The target was a type II toxin-antitoxin system RelE/ParE family toxin from Enterobacteriaceae.

Target sequence: MRIIKLMPKANEDLEGIWYYSYHHFGEPQADRYVEHLSDVLQILSNNNIGTPRSELGEGIFVLPFERHVIYFLQSPGEIIVIRILNQNQDATRHLHWS

Starting nanobody binder, numbered sequentially along the chain: EVQLVESGGGLVQPGRSLTLSCAASGFSIGLNISGWYRQAPGKQRELVAAINIRGTNYADSVKGRFTISRDNAKNSIYLQMNSLRPEDTALYYCALSLIVLPSSPGVEFDYWGQGTQVTVSS

A model of the two together, with the target as the first chain:
């Protein structure tokens, strides 16, 4: 089992996702979406899954999740979630760190 | 700018109850581990309770007496402290971690509040 960290920018992404759901569908639906994301992260912590996307940056992996894509770095003991973007967003435009 | 503002501390008699509140801004409590720590004079800071969306964890010394909870819409965490004892006297800190999983003892916390004093005097 690997430690999962959600970096500040990914935390901001999730906040936007939660409030969008909360505003459009209400609090129970927003919470269920975040609970489902937590379940997916639990699976990721225990399994070596996800697809490498080195063209987006060295060491970047992706894992689709409903209408979003989880962008993360990984090492033997740790997973660092750097962004959680809508699958319709251009990842190149939104990964601005290097 | 991440800010954590604790409130609800005070002077109480043994056996009474208090509720601590922590309002977070600049950081969502959604998936990340949140917690309460305390530090008594001359002692090391110790974890009291931690919470994320998957569950809670408590120090043995407070199990059954304290309850941690949270409200995502208010981006706030709470500590209900029942059956207070003089040994619960401490400065209580709200804390947030970049860590989402696992929610275990020894989790590193990255953001800290200023603390709220709880004094239990017989």
């Amino acid at each position: 089992m690997r430690i999962i960290k959600l970096m500040p920018k990914a935390n901001e992404d999730l906040e936007g996702i939660w409030y969008y759901s909360y505003h459009h569908f209400g609090e129970p639906q927003a919470d269920r979406y975040v609970e489902h994301l937590s379940d997916v992260l639990q699976i990721l912590s225990n399994n070596n899954i996800g697809t490498p996307r080195s063209e987006l940056g060295e060491g970047i992996f992706v894992l689709p999740f409903e209408r979003h894509v989880i962008y993360f770095l990984q090492s033997p003991g740790e997973i660092i979630v750097i962004r959680i973007l809508n699958q319709n967003q251009d990842a190149t435009r939104h990964l601005h760190w290097s | 700018e991440v800010q954590l503002v604790e409130s609800g501390g005070g002077l109480v008699q043994p056996g009474r109850s208090l509720t601590l509140s922590c309002a977070a801004s600049g950081f969502s409590i959604g998936l990340n581990i949140s917690g309460w720590y305390r530090q008594a004079p001359g002692k090391q800071r110790e974890l009291v309770a931690a919470i994320n969306i998957r569950g809670t964890n408590y120090a043995d010394s407070v199990k059954g007496r304290f309850t941690i909870s949270r409200d995502n819409a208010k981006n706030s965490i709470y500590l209900q402290m029942n059956s207070l004892r003089p040994e619960d006297t401490a400065l209580y800190y709200c804390a947030l971690s970049l860590i989402v999983l696992p929610s275990s003892p020894g989790v590193e916390f990255d953001y800290w509040g200023q603390g709220t004093q709880v004094t239990v005097s017989s």

All structures and outcomes here came from computation, and none was measured in an experiment.

Let's talk about F27H+L101S, which was predicted to hurt binding badly relative to the starting design, our first template (the best design so far). In the template, binder F27 rested against target N11, while binder L101 paired its backbone with target I4 and touched target I4, L41 and Q42. The mutant could not be placed reliably on the target, so blaming the loss of two hydrophobic side chains was only an inference.

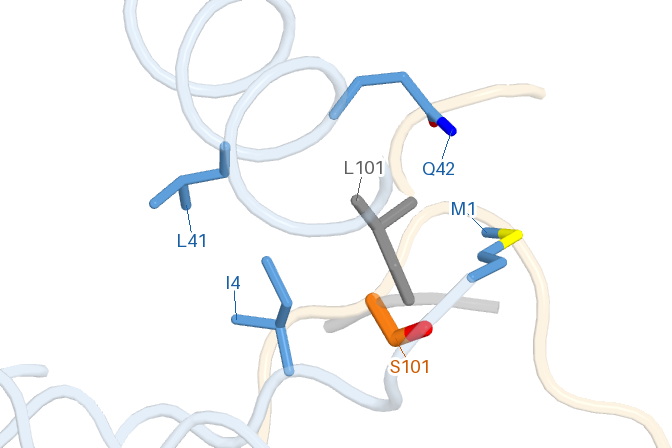
L101S overlaid on the template's pose near target M1, I4, L41 and Q42, with the old side chain gray, the new one orange and target residues blue. In every panel, a dashed line is a polar contact in that particular model; the text counts only contacts that most of the models share.

Summary for F27E+N32V: a large predicted setback. Binder N32 had lain against target L6 and hydrogen-bonded to target N11. Valine's side chain cannot make that bond, and glutamate put a charge where the binder's aromatic ring had met the same N11. Either could have mattered, but the model gave no dependable arrangement to inspect.

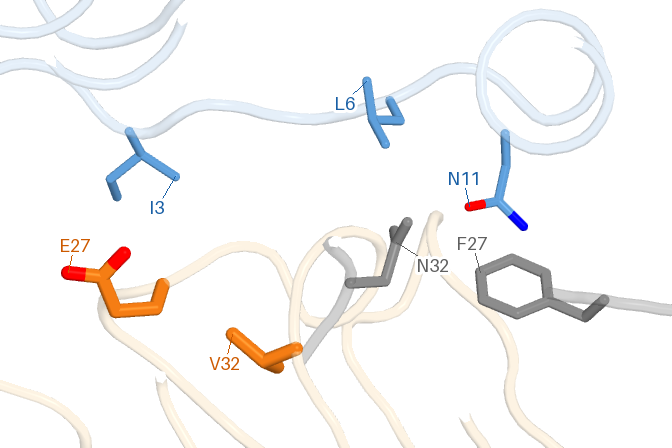
F27E+N32V with target I3, L6 and N11.

Probably, L31P+N32D left the binder holding the target far less tightly, according to the model. Binder L31 had nestled among target L6, L14, V34, L37 and S38, a mostly hydrophobic patch. Proline offers less reach and constrains the backbone, while aspartate replaces the neighboring amide's hydrogen-bond donor with a charge. With the mutant's placement uncertain, both explanations remained tentative.

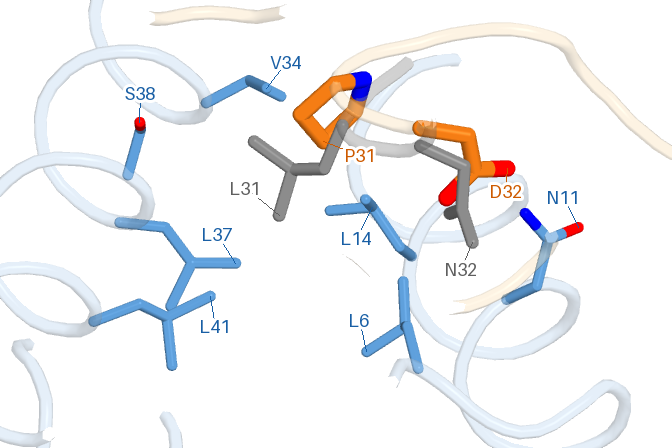
L31P+N32D overlaid on the template's pose near target L6, N11, L14, V34 and L37.

Our calculations indicated that I99W+L101W was roughly neutral toward complex formation, and the template stayed. Binder W99 met target I3 and K5, as isoleucine had. Binder W101 kept the backbone bond to target I4 and the contact with Q42, but exchanged target L41 for M1. This region apparently had room for large rings without rewarding them.

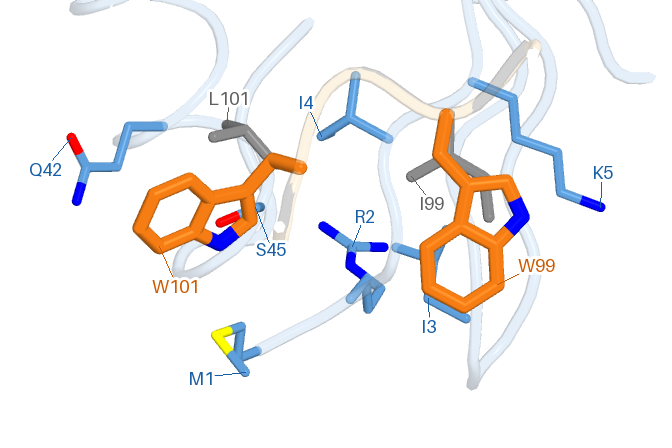
I99W+L101W with target M1, I3, I4, K5 and Q42.

Let's turn to L98Y+S103E, which helped predicted binding. Binder L98 had touched target M7 and P8 and formed a backbone hydrogen bond with target L6. Tyrosine preserved all of this and also reached target K5, whose long aliphatic stem can lie comfortably against a ring. Binder position 103 had no lasting contact before or after. Tyrosine thus offered the more visible explanation, although the replacements were never separated. This mutant became the template.

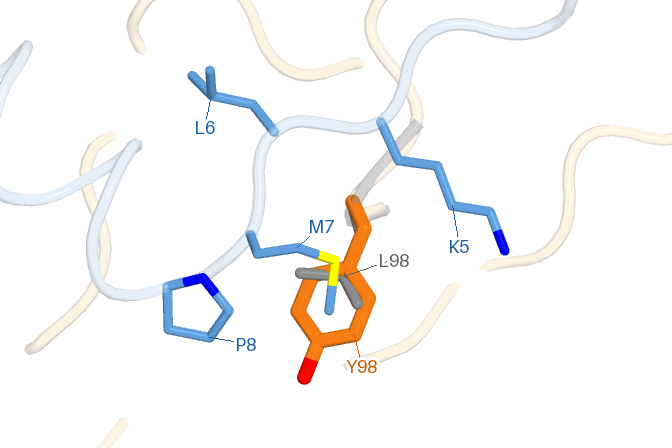
L98Y with target K5, L6, M7 and P8.

Summary for I99T+P105L: a neutral change in the calculations, and one that was not carried forward. Binder I99 had leaned on target I3 and K5, whereas the smaller threonine only grazed that strand. Binder position 105 still made no consistent contact, and binder R54 gained one with target Q42. A snug fit at position 99 seemed dispensable.

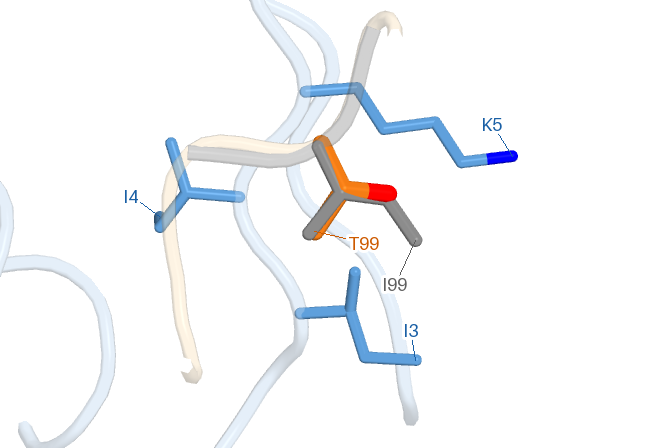
I99T with target I3, I4 and K5.

R54Y+L101F probably loosened the binder's grip, going by the predictions. Binder Y54 retained arginine's hydrogen bonds to target S38 and Q42 and added one to the S38 backbone, but lost the salt bridge to target D39. Binder F101 kept leucine's contacts and also reached target S45. The missing charge pair may have outweighed these additions, a reminder that extra contacts need not make a better design.

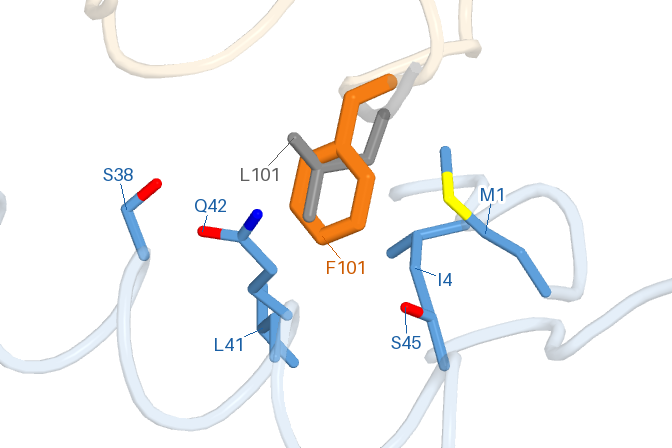
L101F with target I4, L41, Q42 and S45.

The calculations indicated that L31F+I53A disfavored complex formation. Binder F31 still touched target L14 and V34, but gave up L37 and S38 and met E15 instead. Alanine at binder position 53 lost isoleucine's contacts with target V34 and E35. Both replacements therefore reduced coverage of the target's helical surface, plausibly one through awkward shape and the other through short reach.

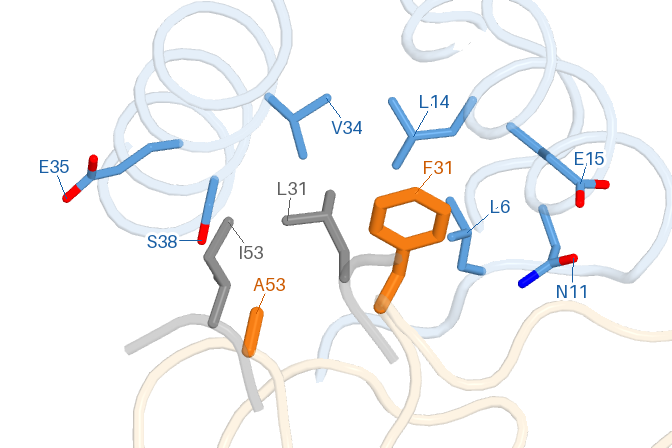
L31F+I53A with target L14, E15, V34, E35 and S38.

Consider I99L+L101F, which sharply hurt modelled binding. Binder L99 still met target I3 and K5, and binder F101 kept the backbone bond to target I4 along with its neighbors I4, L41 and Q42. Binder R54 even gained a hydrogen bond to the backbone of target S38. The contacts did not explain this result.

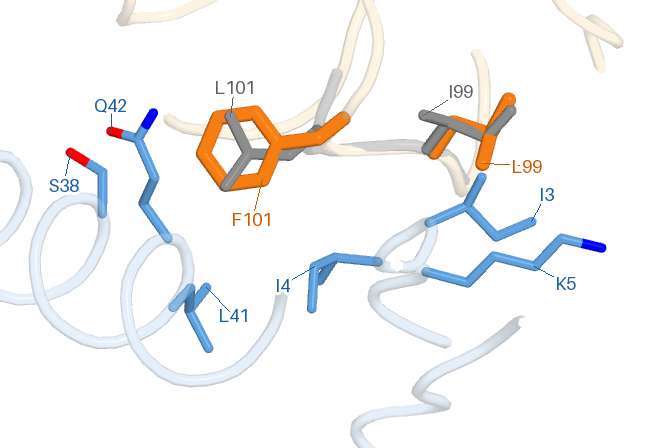
I99L+L101F with target I3, I4, K5, L41 and Q42.

In summary, N32S+Y98N was a major computed setback. In the template, binder N32 hydrogen-bonded to both target N11 and the backbone of target L6; the shorter serine merely brushed N11. Binder N98 preserved the backbone bond to target L6 but lost tyrosine's contacts with target K5, M7 and P8. Backbone pairing apparently needed support from the surrounding side chains.

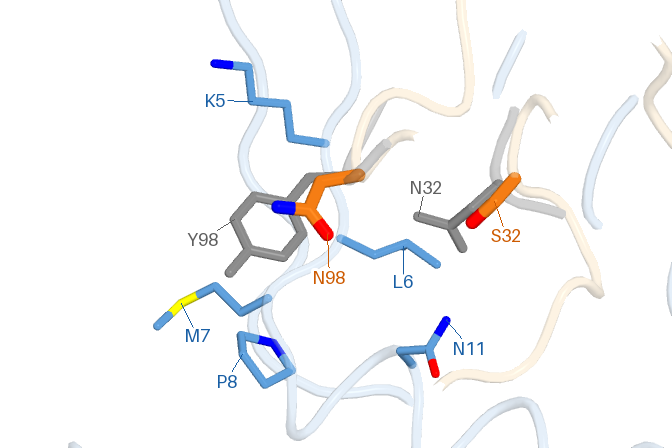
N32S+Y98N with target K5, L6, M7, P8 and N11.

Most likely, F27Q+N32K left the binder much more weakly attached, as modelled. It removed the ring that had covered target P8 and N11, and substituted a long, charged side chain for the compact amide linking target L6 and N11. No trustworthy bound structure emerged. As in the earlier mutants involving binder F27, a second replacement obscured the ring's own contribution.

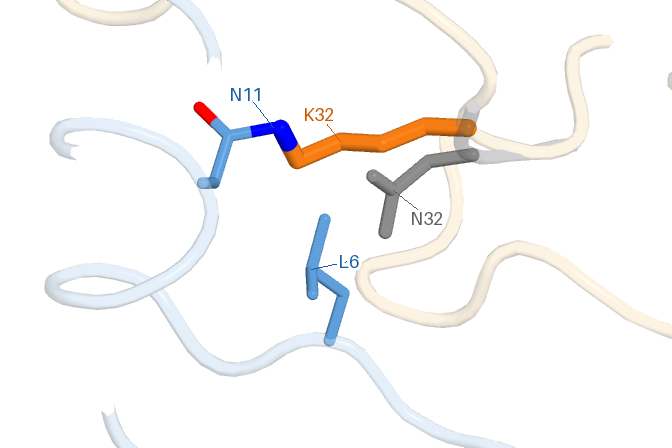
N32K overlaid on the template's pose near target L6 and N11.

Our calculations indicated that G30L+N52A favored complex formation. Binder G30 had made no stable contact, whereas leucine reached target L14 and W18, hydrophobic partners on a helix. Binder position 52 had no persistent contact in either form. Nearby, binder L31 picked up target L6, and binder I53 picked up target S38. Extending the hydrophobic patch was a reasonable explanation, though an indirect contribution from N52A could not be excluded. Both replacements joined the template.

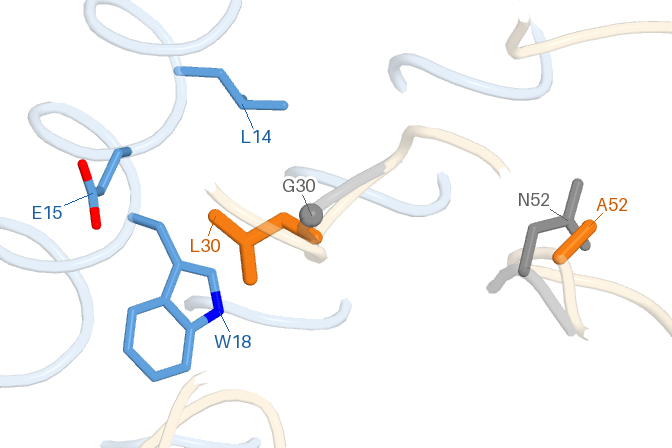
G30L+N52A with target L14, E15 and W18.

Let's look at I99T+L101F, which left predicted binding about the same and was not kept. Binder T99 again only skimmed target I3, I4 and K5, binder F101 reproduced leucine's contacts, and binder R54 gained a hydrogen bond to target Q42. Tolerance of L101F here cast suspicion on its earlier partners, R54Y and I99L, although the template had changed in between.

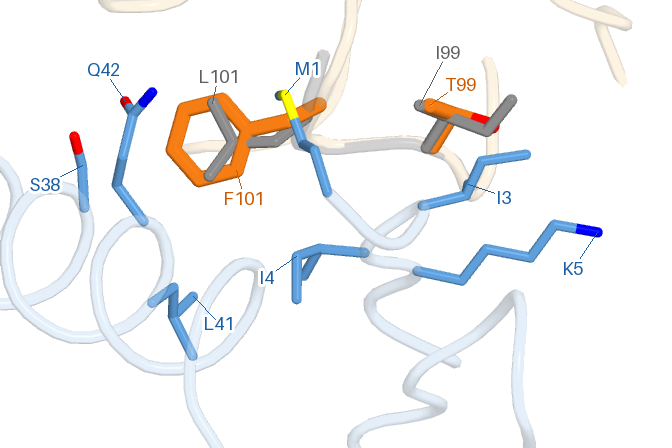
I99T+L101F with target I3, I4, K5, L41 and Q42.

Summary for S28M+Y111F: a predicted setback. Binder M28 kept serine's backbone hydrogen bond to target N11 and its contact with E15, and extended to target W18 and Y19. Binder F111 lost tyrosine's faint touch on target P8. Elsewhere, binder N32 lost its hydrogen bond to target N11, and binder I53 parted from target V34. Those indirect losses may have cost more than methionine gained.

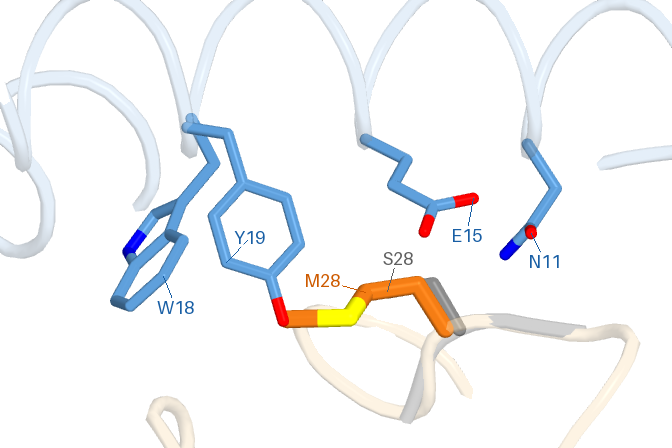
S28M with target N11, E15, W18 and Y19.

Judging by the model, N32F+Y98I probably left the binder gripping far less tightly. Binder F32 still lay against target L6 but could make neither of asparagine's hydrogen bonds. Binder I98 lost the backbone bond to target L6 and tyrosine's broad coverage, making only glancing contact with target I4 and K5. Binder F27 also separated from target P8. Hydrophobicity alone seemed a poor substitute for the original shapes and polar groups.

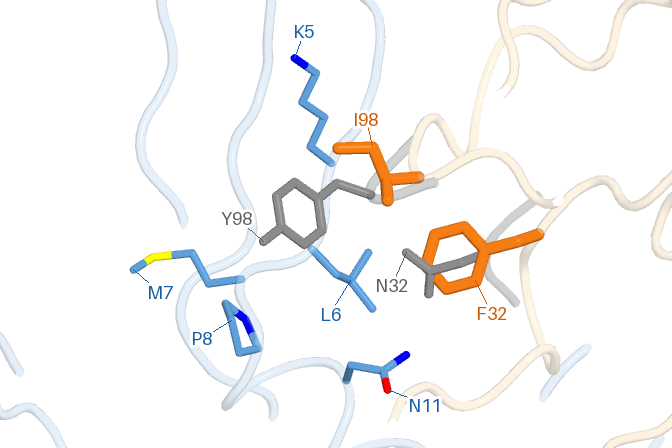
N32F+Y98I with target K5, L6, M7, P8 and N11.

By our calculations, L31F+R54N strongly disfavored complex formation. Binder F31 kept most of leucine's partners but lost target S38. Binder N54 lacked the salt bridge to target D39 and scarcely reached S38 and Q42. Binder L30 also lost target L14, and binder I53 lost target E35. Binder D71 no longer sat near the like-charged target E27, but any relief was evidently insufficient. The ring may have displaced its neighbors while the charge pair disappeared.

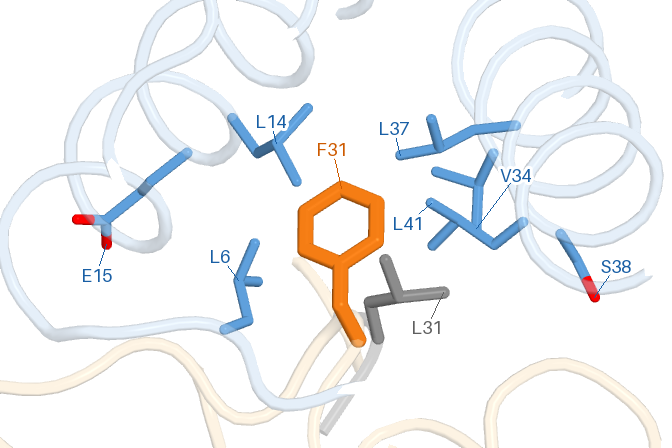
L31F with target L6, L14, V34, L37 and S38.

The best design overall carried G30L+N52A+L98Y+S103E. It was predicted to be far better than the starting nanobody, and its interface was modelled with confidence.

Final sequence: EVQLVESGGGLVQPGRSLTLSCAASGFSILLNISGWYRQAPGKQRELVAAIAIRGTNYADSVKGRFTISRDNAKNSIYLQMNSLRPEDTALYYCALSYIVLPESPGVEFDYWGQGTQVTVSS

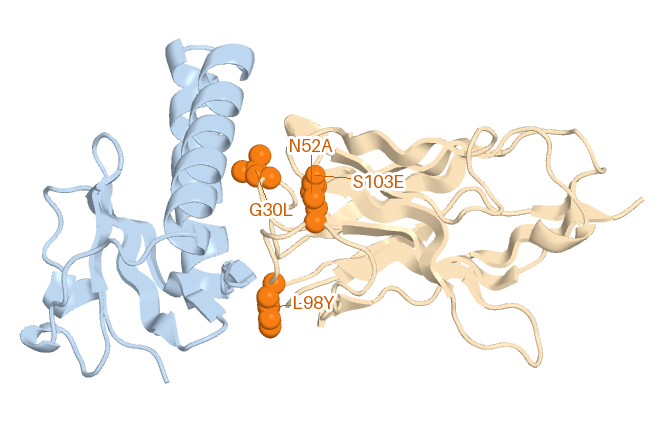
The whole final complex, with the target pale blue, the binder pale orange and the side chains that differ from the start as orange spheres.

Taken together, the predictions favored a binder that paired with the target's N-terminal strand while covering the adjacent helices. In CDR3, the backbones of binder positions 98, 100 and 101 hydrogen-bonded to target L6 and I4. The preferred side chain at 98 was a broad aromatic one, tyrosine, spanning target K5, M7 and P8. Binder positions 99 and 101 accepted some variation in size, with 101 remaining hydrophobic, but nothing tried improved on isoleucine and leucine, and I99L+L101F fared badly.

In CDR1, the predictions favored leucines at binder positions 30 and 31 against the patch around target L14, W18, V34 and L37. They also favored asparagine at binder position 32, bridging target L6 and N11, in designs that kept F27 and the small S28. In CDR2, the best design used hydrophobic I53 against target V34 and positive R54 opposite target D39.

Because replacements always came in pairs, the warnings were inferences too. The predictions argued against replacing binder N32, putting a ring at 31, making 27 polar, shrinking 53 or 98, removing the charge at 54, or gaining peripheral contacts at the expense of established hydrogen bonds.